The target is an ACT domain-containing protein from Methanobacteriales, possibly a single domain of it, with the sequence: MRLNLVLELLDVPGQLLDALEPIGKLGANIVAVIHQRDVKTERGTVPVHITIEGDKETLKMVIRTLESQDIQIIEVDGVVRKEKITTVIIGNLVEQDLNETVALLNREEGVRVADLDLKMSDHPEESASKIIVEADYGKKRDVMKLIKDIGSSKGFLVINEV

The starting design is an 84-residue minibinder with the sequence: MSEEFKKLKKEAIEEVEKYIQLAMRFGPDDKILENLIMTIISIIKAKTIEEIEELMKVANNLLRILKAAIEYERRRREAEKKLN

Computed backbone of the complex, before any changes:
């Protein structure tokens, strides 16, 4: 079984080797590596395309191990990875229909509200909601800005994940 | 309301926002996050410097507990890694 990964690596000496080491240690074959040092992301990182081969469980463990080592996987077999964005909003969520906020977020391409936990405070005019948004990799900043803009228009205090 | 009070309140809110952000990203459970949220709501509604100061003592204790919980989880995960 083969997987095509796109990793986001720092442009520093040894970063590529550090990313490849766990792949071999877990018993997966590295079939191809394309390291585009001249192509940087907006974050100043370098995309690396890696083709690996192994059994299904080995390849799952490779993905888990890379993620546990803070190595960002951008794509798996051409499918962009999702990011989770956690935010807390505080305000009069009853008067300001929280469903409208959810609808605005879901309207964005590659963005979905994955979880919503509404909590009422002991202060009836102040409610809080924890919102978990799943977004395509690279959309996190745009989503956090959208949530801030919605909060400004509705009078919410918005606390975005960093 | 004095300029000092407005500045203190703004600074307190901004500081507790950072505690909430830490709890959202690394916290092991929602109980600490819930208490931080209740604390920032109380700070927003506070009318005196003394109220803000007492609420910041609560927030700082929650931060201490949160940091301890994060460190405990980090050490536990490292210990499990060595066993494998």
């Amino acid at each position: 079984m083969r997987l095509n990964l796109v990793l986001e690596l720092l442009d520093v000496p040894g970063q590529l080797l550090d990313a490849l080491e766990p792949i071999g240690k877990l018993g997966a074959n590295i079939v191809a590596v394309i390291h585009q040092r001249d192509v940087k992301t907006e974050r100043g990182t370098v995309p690396v395309h890696i083709t690996i081969e192994g059994d299904k469980e080995t390849l799952k463990m490779v993905i888990r191990t890379l993620e546990s080592q803070d190595i960002q996987i951008i794509e798996v077999d051409g499918v962009v990875r999702k990011e989770k964005i956690t935010t807390v909003i505080i305000g009069n969520l009853v008067e300001q229909d929280l469903n409208e906020t959810v609808a605005l977020l879901n309207r964005e391409e590659g963005v979905r509200v994955a979880d919503l936990d509404l909590k009422m405070s002991d202060h009836p005019e102040e409610s809080a909601s924890k919102i978990i948004v799943e977004a395509d990799y690279g959309k996190k900043r745009d989503v956090m800005k959208l949530i801030k803009d919605i909060g400004s228009s509705k009078g919410f205090l918005v606390i975005n994940e960093v | 309301m004095s300029e000092e009070f407005k500045k203190l309140k703004k600074e307190a809110i901004e500081e507790v926002e950072k505690y909430i952000q830490l709890a959202m990203r690394f916290g092991p459970d929602d109980k600490i996050l819930e208490n931080l949220i209740m604390t920032i709501i109380s700070i927003i509604k506070a009318k005196t410097i003394e109220e803000i100061e007492e609420l910041m003592k609560v927030a700082n204790n929650l931060l201490r507990i949160l940091k301890a919980a994060i460190e405990y989880e980090r050490r536990r995960r490292e210990a499990e890694k060595k066993l494998n």

The site consists of target strands, which present the nonpolar V88, I90, L157 and I159 and the charged K119 and K130, together with loop residues such as H123, E126 and V162. On the binder's first helix, E17, I20, Q21 and M24 gather around I159. M24 also reaches T86, T87 and V88, while Q21 and R25 hydrogen-bond to the target backbone. On the second helix, D30 and E34 pair with K130 and K119, I37 rests on V88, and K45 lies against E126. Throughout, residues numbered above 84 are the target's and the rest are the binder's.

All structures and binding outcomes here are computed, not measured. Each candidate is compared with the parent sequence, meaning the best design up to that point.

The first candidate, Q21N/I41V, is predicted to lower affinity. Q21 lies against the target's I159 and V162 and hydrogen-bonds to the backbone of N160. Asparagine keeps the amide but is one carbon shorter, and it touches only V162, which suggests that reach matters here. V41 sits against I90 and E126, which I41 only grazes, and the two changes cannot be weighed separately.

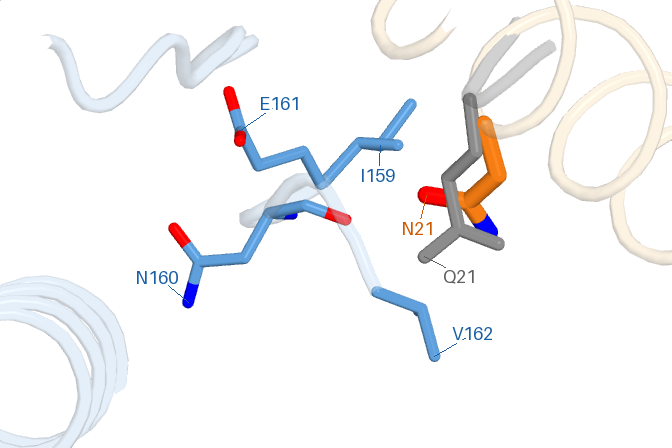
Q21N beside the target's I159, N160 and V162, with the old side chain in gray, the new one in orange and target residues in blue. The close-ups each come from a single predicted structure, whose polar contacts are dashed; the text follows the consensus of the predictions, so the two can differ.

With I44R applied, binding is presumably enhanced. The isoleucine, on the second helix, only brushes the target's L157. Arginine lays its long aliphatic stem on I90 and L157 and forms a salt bridge with E126, and the binder's M38 now meets S121. A greasy stem with a positive tip seems well suited to a nonpolar patch bordered by an acid. I44R enters the parent sequence.

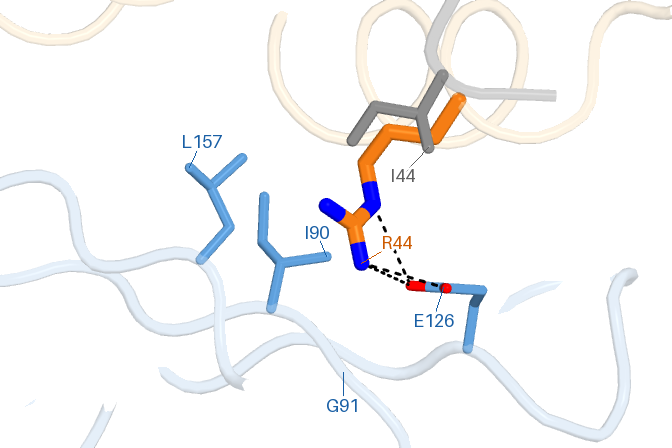
I44R with the target's I90, E126 and L157.

In the model, R25Y/E34Y/R44Y probably impairs recognition of the target. Y44 keeps L157 but gives up I90 and the salt bridge to E126. Y34 hydrogen-bonds to D117 and relieves a close approach of like charges there, but it loses the salt bridge to K119. Y25, like the arginine it replaces, hardly engages the target. The lost charge pairs plausibly outweigh the new hydrogen bonds.

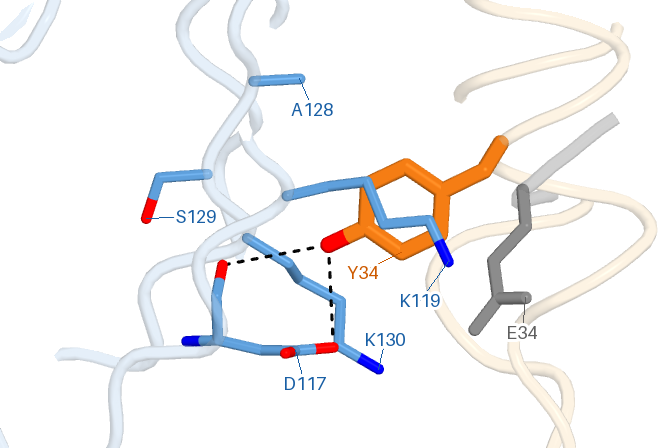
E34Y with the target's D117, K119 and A128.

The Q21E/R25K/I41V variant looks, by prediction, like a worse binder than the parent sequence. E21 touches V162 but loses I159 and the hydrogen bond to N160. Glutamate has the length of glutamine without its ability to donate a hydrogen bond, which may be the difficulty. K25 gives up only a marginal contact, while V41 keeps E126 and withdraws from I90, S121 and H123.

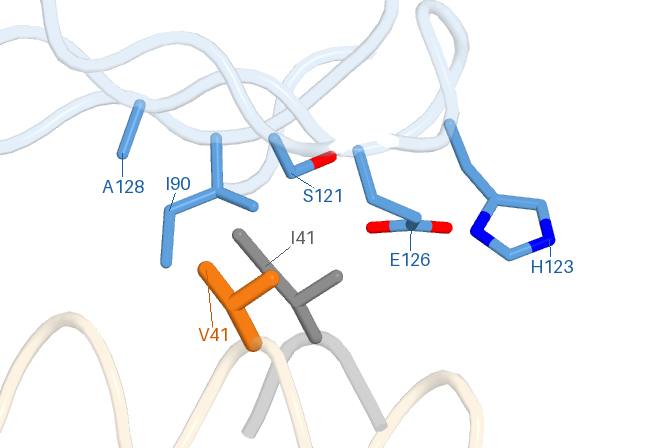
I41V with the target's I90, S121, H123 and E126.

D30S pushes predicted binding downward. The aspartate forms a salt bridge with the target's K130, whereas the short, neutral serine makes no lasting contact. The binder's D29 and the backbone of P28 engage K130 instead, but M24 loses V88 and I41 loses I90. An acid at position 30 may therefore help to seat the binder as well as pair with the lysine.

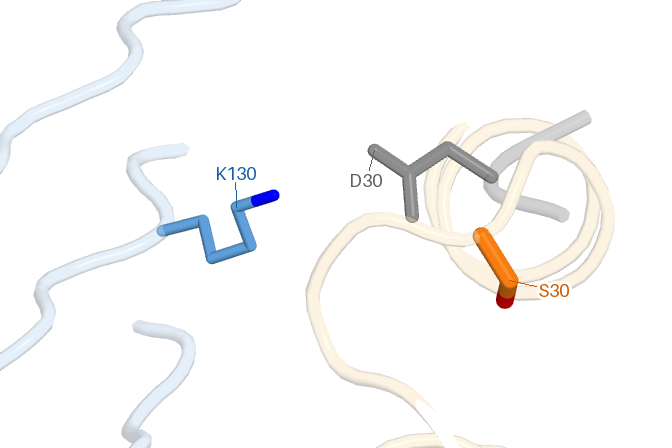
D30S with the target's K130.

The combination L8K/I41V/A69L is expected to leave affinity about unchanged. Positions 8 and 69, on the first and third helices, are clear of the target before and after. V41 retains I90 and E126 while releasing S121 and H123. Valine thus appears tolerable here, which points toward position 21 as the likelier cause of the earlier setbacks involving I41V. The parent sequence is retained.

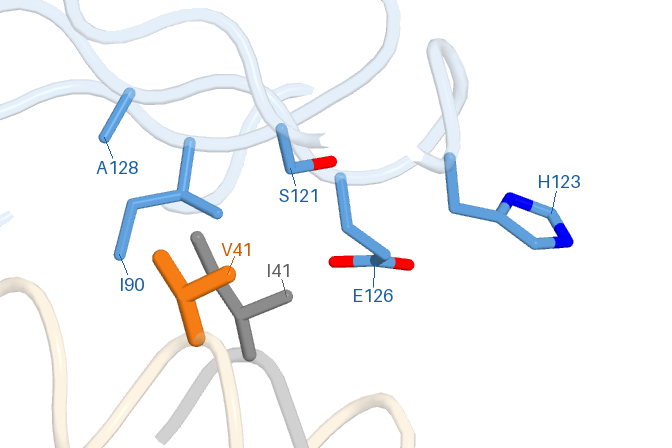
I41V with the target's I90, S121, H123 and E126.

With L33N/R44D applied, predicted binding is greatly reduced. The model cannot place this candidate reliably, so only the old contacts offer a guide. L33 merely skims the target's K130, but R44 covers I90 and L157 and pairs with E126. Aspartate would remove that packing and bring a negative charge toward E126, although L33N may also contribute.

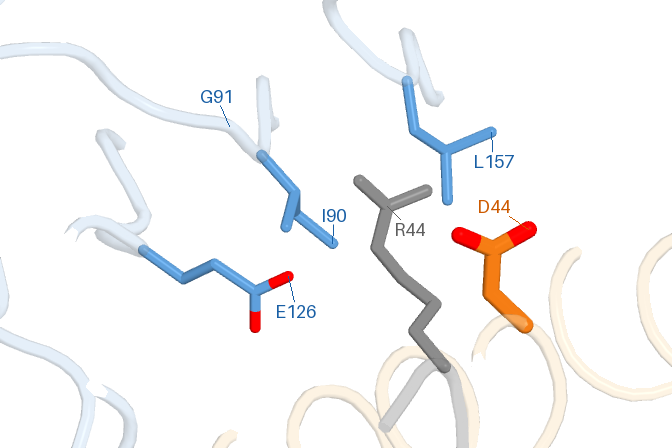
R44D with the target's I90, E126 and L157.

According to the model, R25F/I41E/K45R probably weakens recognition. F25 finds no stable contact, and R45 stays against H123 and E126 without the lysine's salt bridge. E41 only grazes the target where isoleucine fits against I90, S121, H123 and E126. A carboxylate between the nonpolar I90 and the acidic E126 is a likely liability, though it is not tested alone.

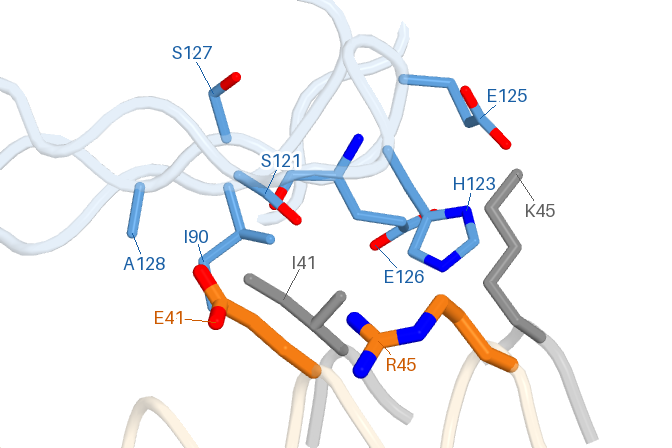
I41E and K45R with the target's I90, S121, H123 and E126.

The M24S/I40V/I41V variant is modelled as a far worse binder than the parent sequence. M24 spans the target's T86, T87, V88 and I159, whereas serine leaves all of these and touches only V162. The binder's Q21 also loses I159. Both valines still reach I90, and I41V has been tolerated before, so the missing methionine is the leading suspect.

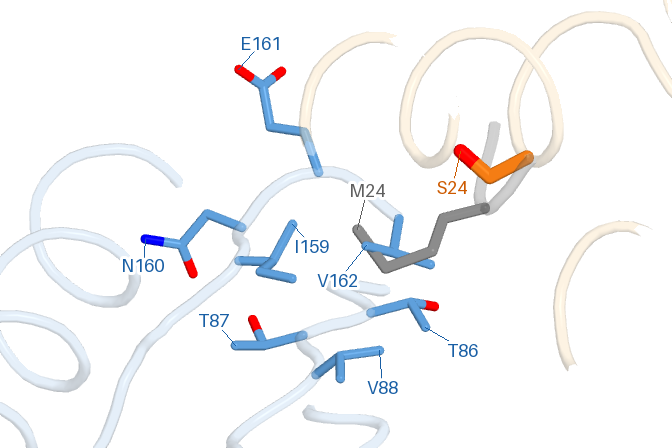
M24S with the target's T86, T87, V88, I159 and V162.

Q21L/M24Q drives predicted binding sharply downward, and no trustworthy complex emerges. Leucine has no side-chain group to reproduce the hydrogen bond from Q21 to the target's N160. Glutamine is about as long as methionine but would put a polar amide against V88 and I159. Either change could be responsible.

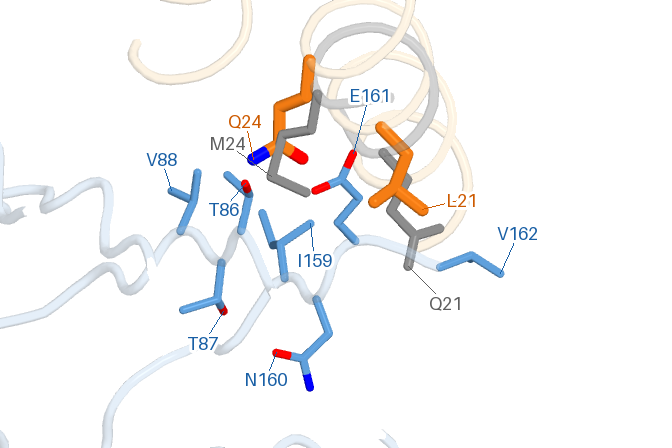
Q21L and M24Q with the target's T86, T87, V88, I159 and N160.

The pair R25K/K45V is predicted to raise affinity. K25 brushes the target's V162 much as arginine does. V45 keeps H123 but gives up the packing and salt bridge with E126, so the contacts do not explain the gain. That bridge is evidently dispensable, perhaps because R44 already pairs with E126. Both changes join the parent sequence.

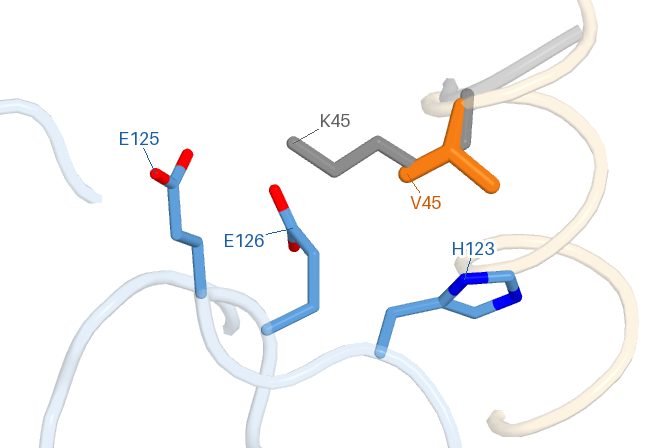
K45V with the target's H123 and E126.

With E17W/M24H/R44I applied, binding is presumably much reduced, and the model gives no dependable placement. Tryptophan adds considerable bulk where E17 meets the target's I159, histidine replaces the flexible methionine with a polar ring, and isoleucine at position 44 cannot pair with E126. Since the starting design docks with I44, that reversion alone seems an insufficient explanation.

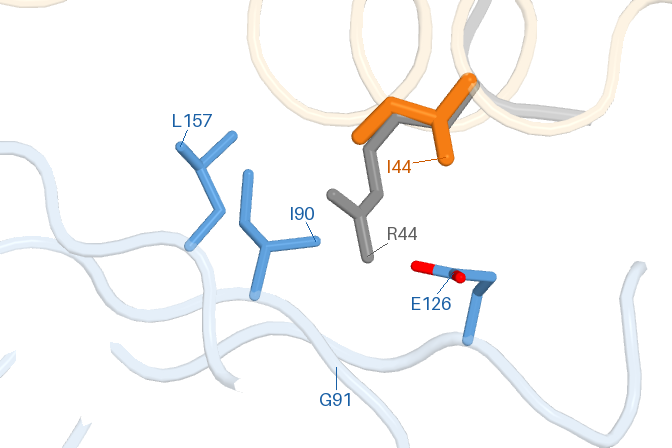
R44I with the target's I90, E126 and L157, the variant being laid onto the earlier design's pose.

By the model's account, E17A/D30E/E34D probably enhances recognition. A17 still touches the target's I159 and removes a charge from beside that nonpolar side chain. E30 and D34 exchange lengths while preserving their salt bridges to K130 and K119, and the binder's I41 gains S127. The benefit may come from a better match at I159 or from better spacing of the acids. All three changes are carried forward.

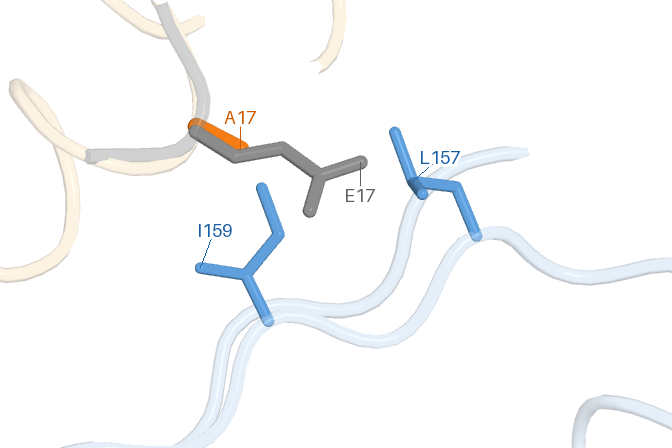
E17A with the target's L157 and I159.

The Q21Y variant looks, in the prediction, like a much poorer binder than the parent sequence. Tyrosine lies against the target's E161 and V162 and abandons both I159 and the hydrogen bond to N160, while the binder's I41 loses I90. This single change is the clearest evidence that position 21 is selective, probably for an amide of the right reach.

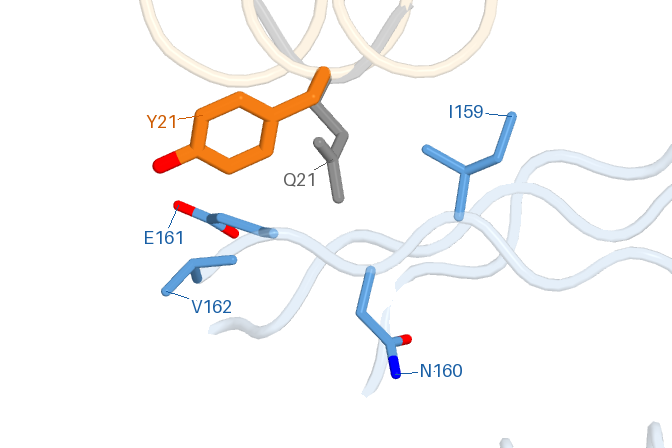
Q21Y with the target's I159, N160, E161 and V162, the old binder being laid onto the new pose.

Q21E/E30S/I37T sends computed binding steeply downward. E21 keeps the target's I159 and V162 but again lacks the hydrogen bond to N160, and S30 forfeits the salt bridge to K130. The smaller, more polar T37 retains K119 but loses V88, as does the binder's M24. Polar anchoring and nonpolar packing both suffer, and no one change can be singled out.

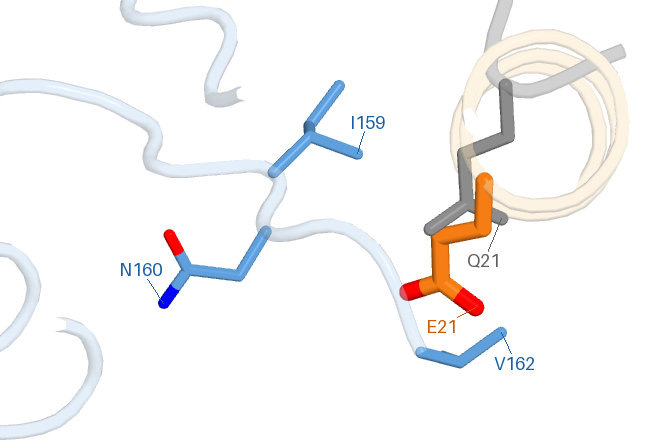
Q21E with the target's I159, N160 and V162.

R77K is expected to keep affinity essentially unchanged. The position lies on the third helix, where neither basic side chain makes a lasting contact with the target, and the parent sequence stands.

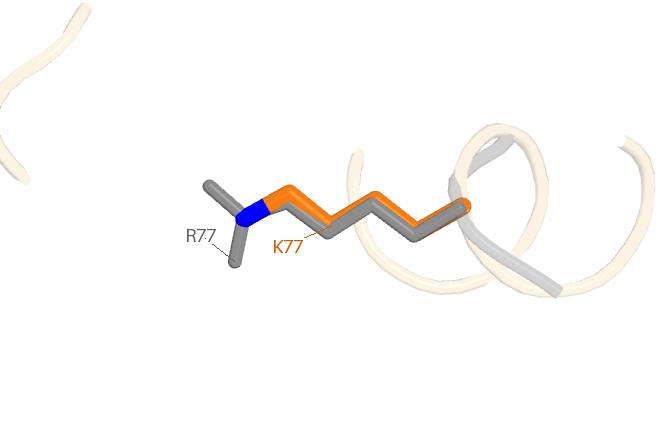
R77K, with no target residue close enough to be drawn.

The best design overall carries E17A/R25K/D30E/E34D/I44R/K45V. It is predicted to bind far better than the starting design, through a confidently modelled interface, and its sequence is: MSEEFKKLKKEAIEEVAKYIQLAMKFGPDEKILDNLIMTIISIRVAKTIEEIEELMKVANNLLRILKAAIEYERRRREAEKKLN

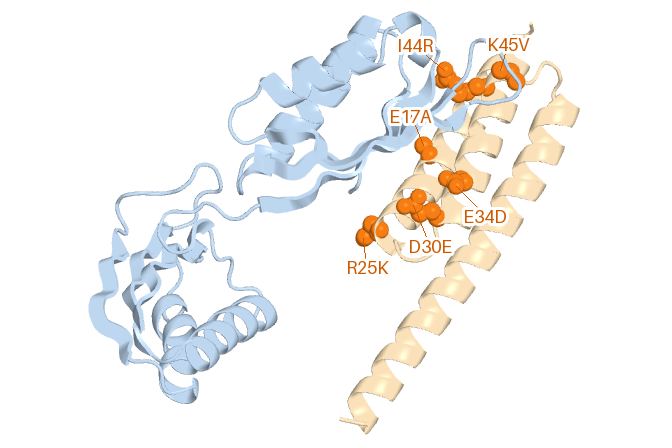
The whole final complex, with the target in pale blue, the binder in pale orange and the side chains that differ from the start as orange spheres.

The predictions favor a binder that covers the target's nonpolar strand residues and matches the charges around them. On the first helix, this means methionine at position 24 across T86, T87, V88 and I159, and glutamine at 21 to reach the backbone of N160, with I20 and a small residue at 17 beside I159. On the second, it means acids at 30 and 34 for K130 and K119, aliphatic side chains at 37 and 41 for V88 and I90, and arginine at 44 to lie over I90 and L157 while pairing with E126. Position 45 needs no charge, and the changes tried away from the interface make little difference.

The predictions disfavor replacing Q21 and removing the acid at 30. They also count against polar residues at 24 and 37, neutralizing position 34, and new acids at 41 or 44 near E126, although these rest on candidates in which several changes come together.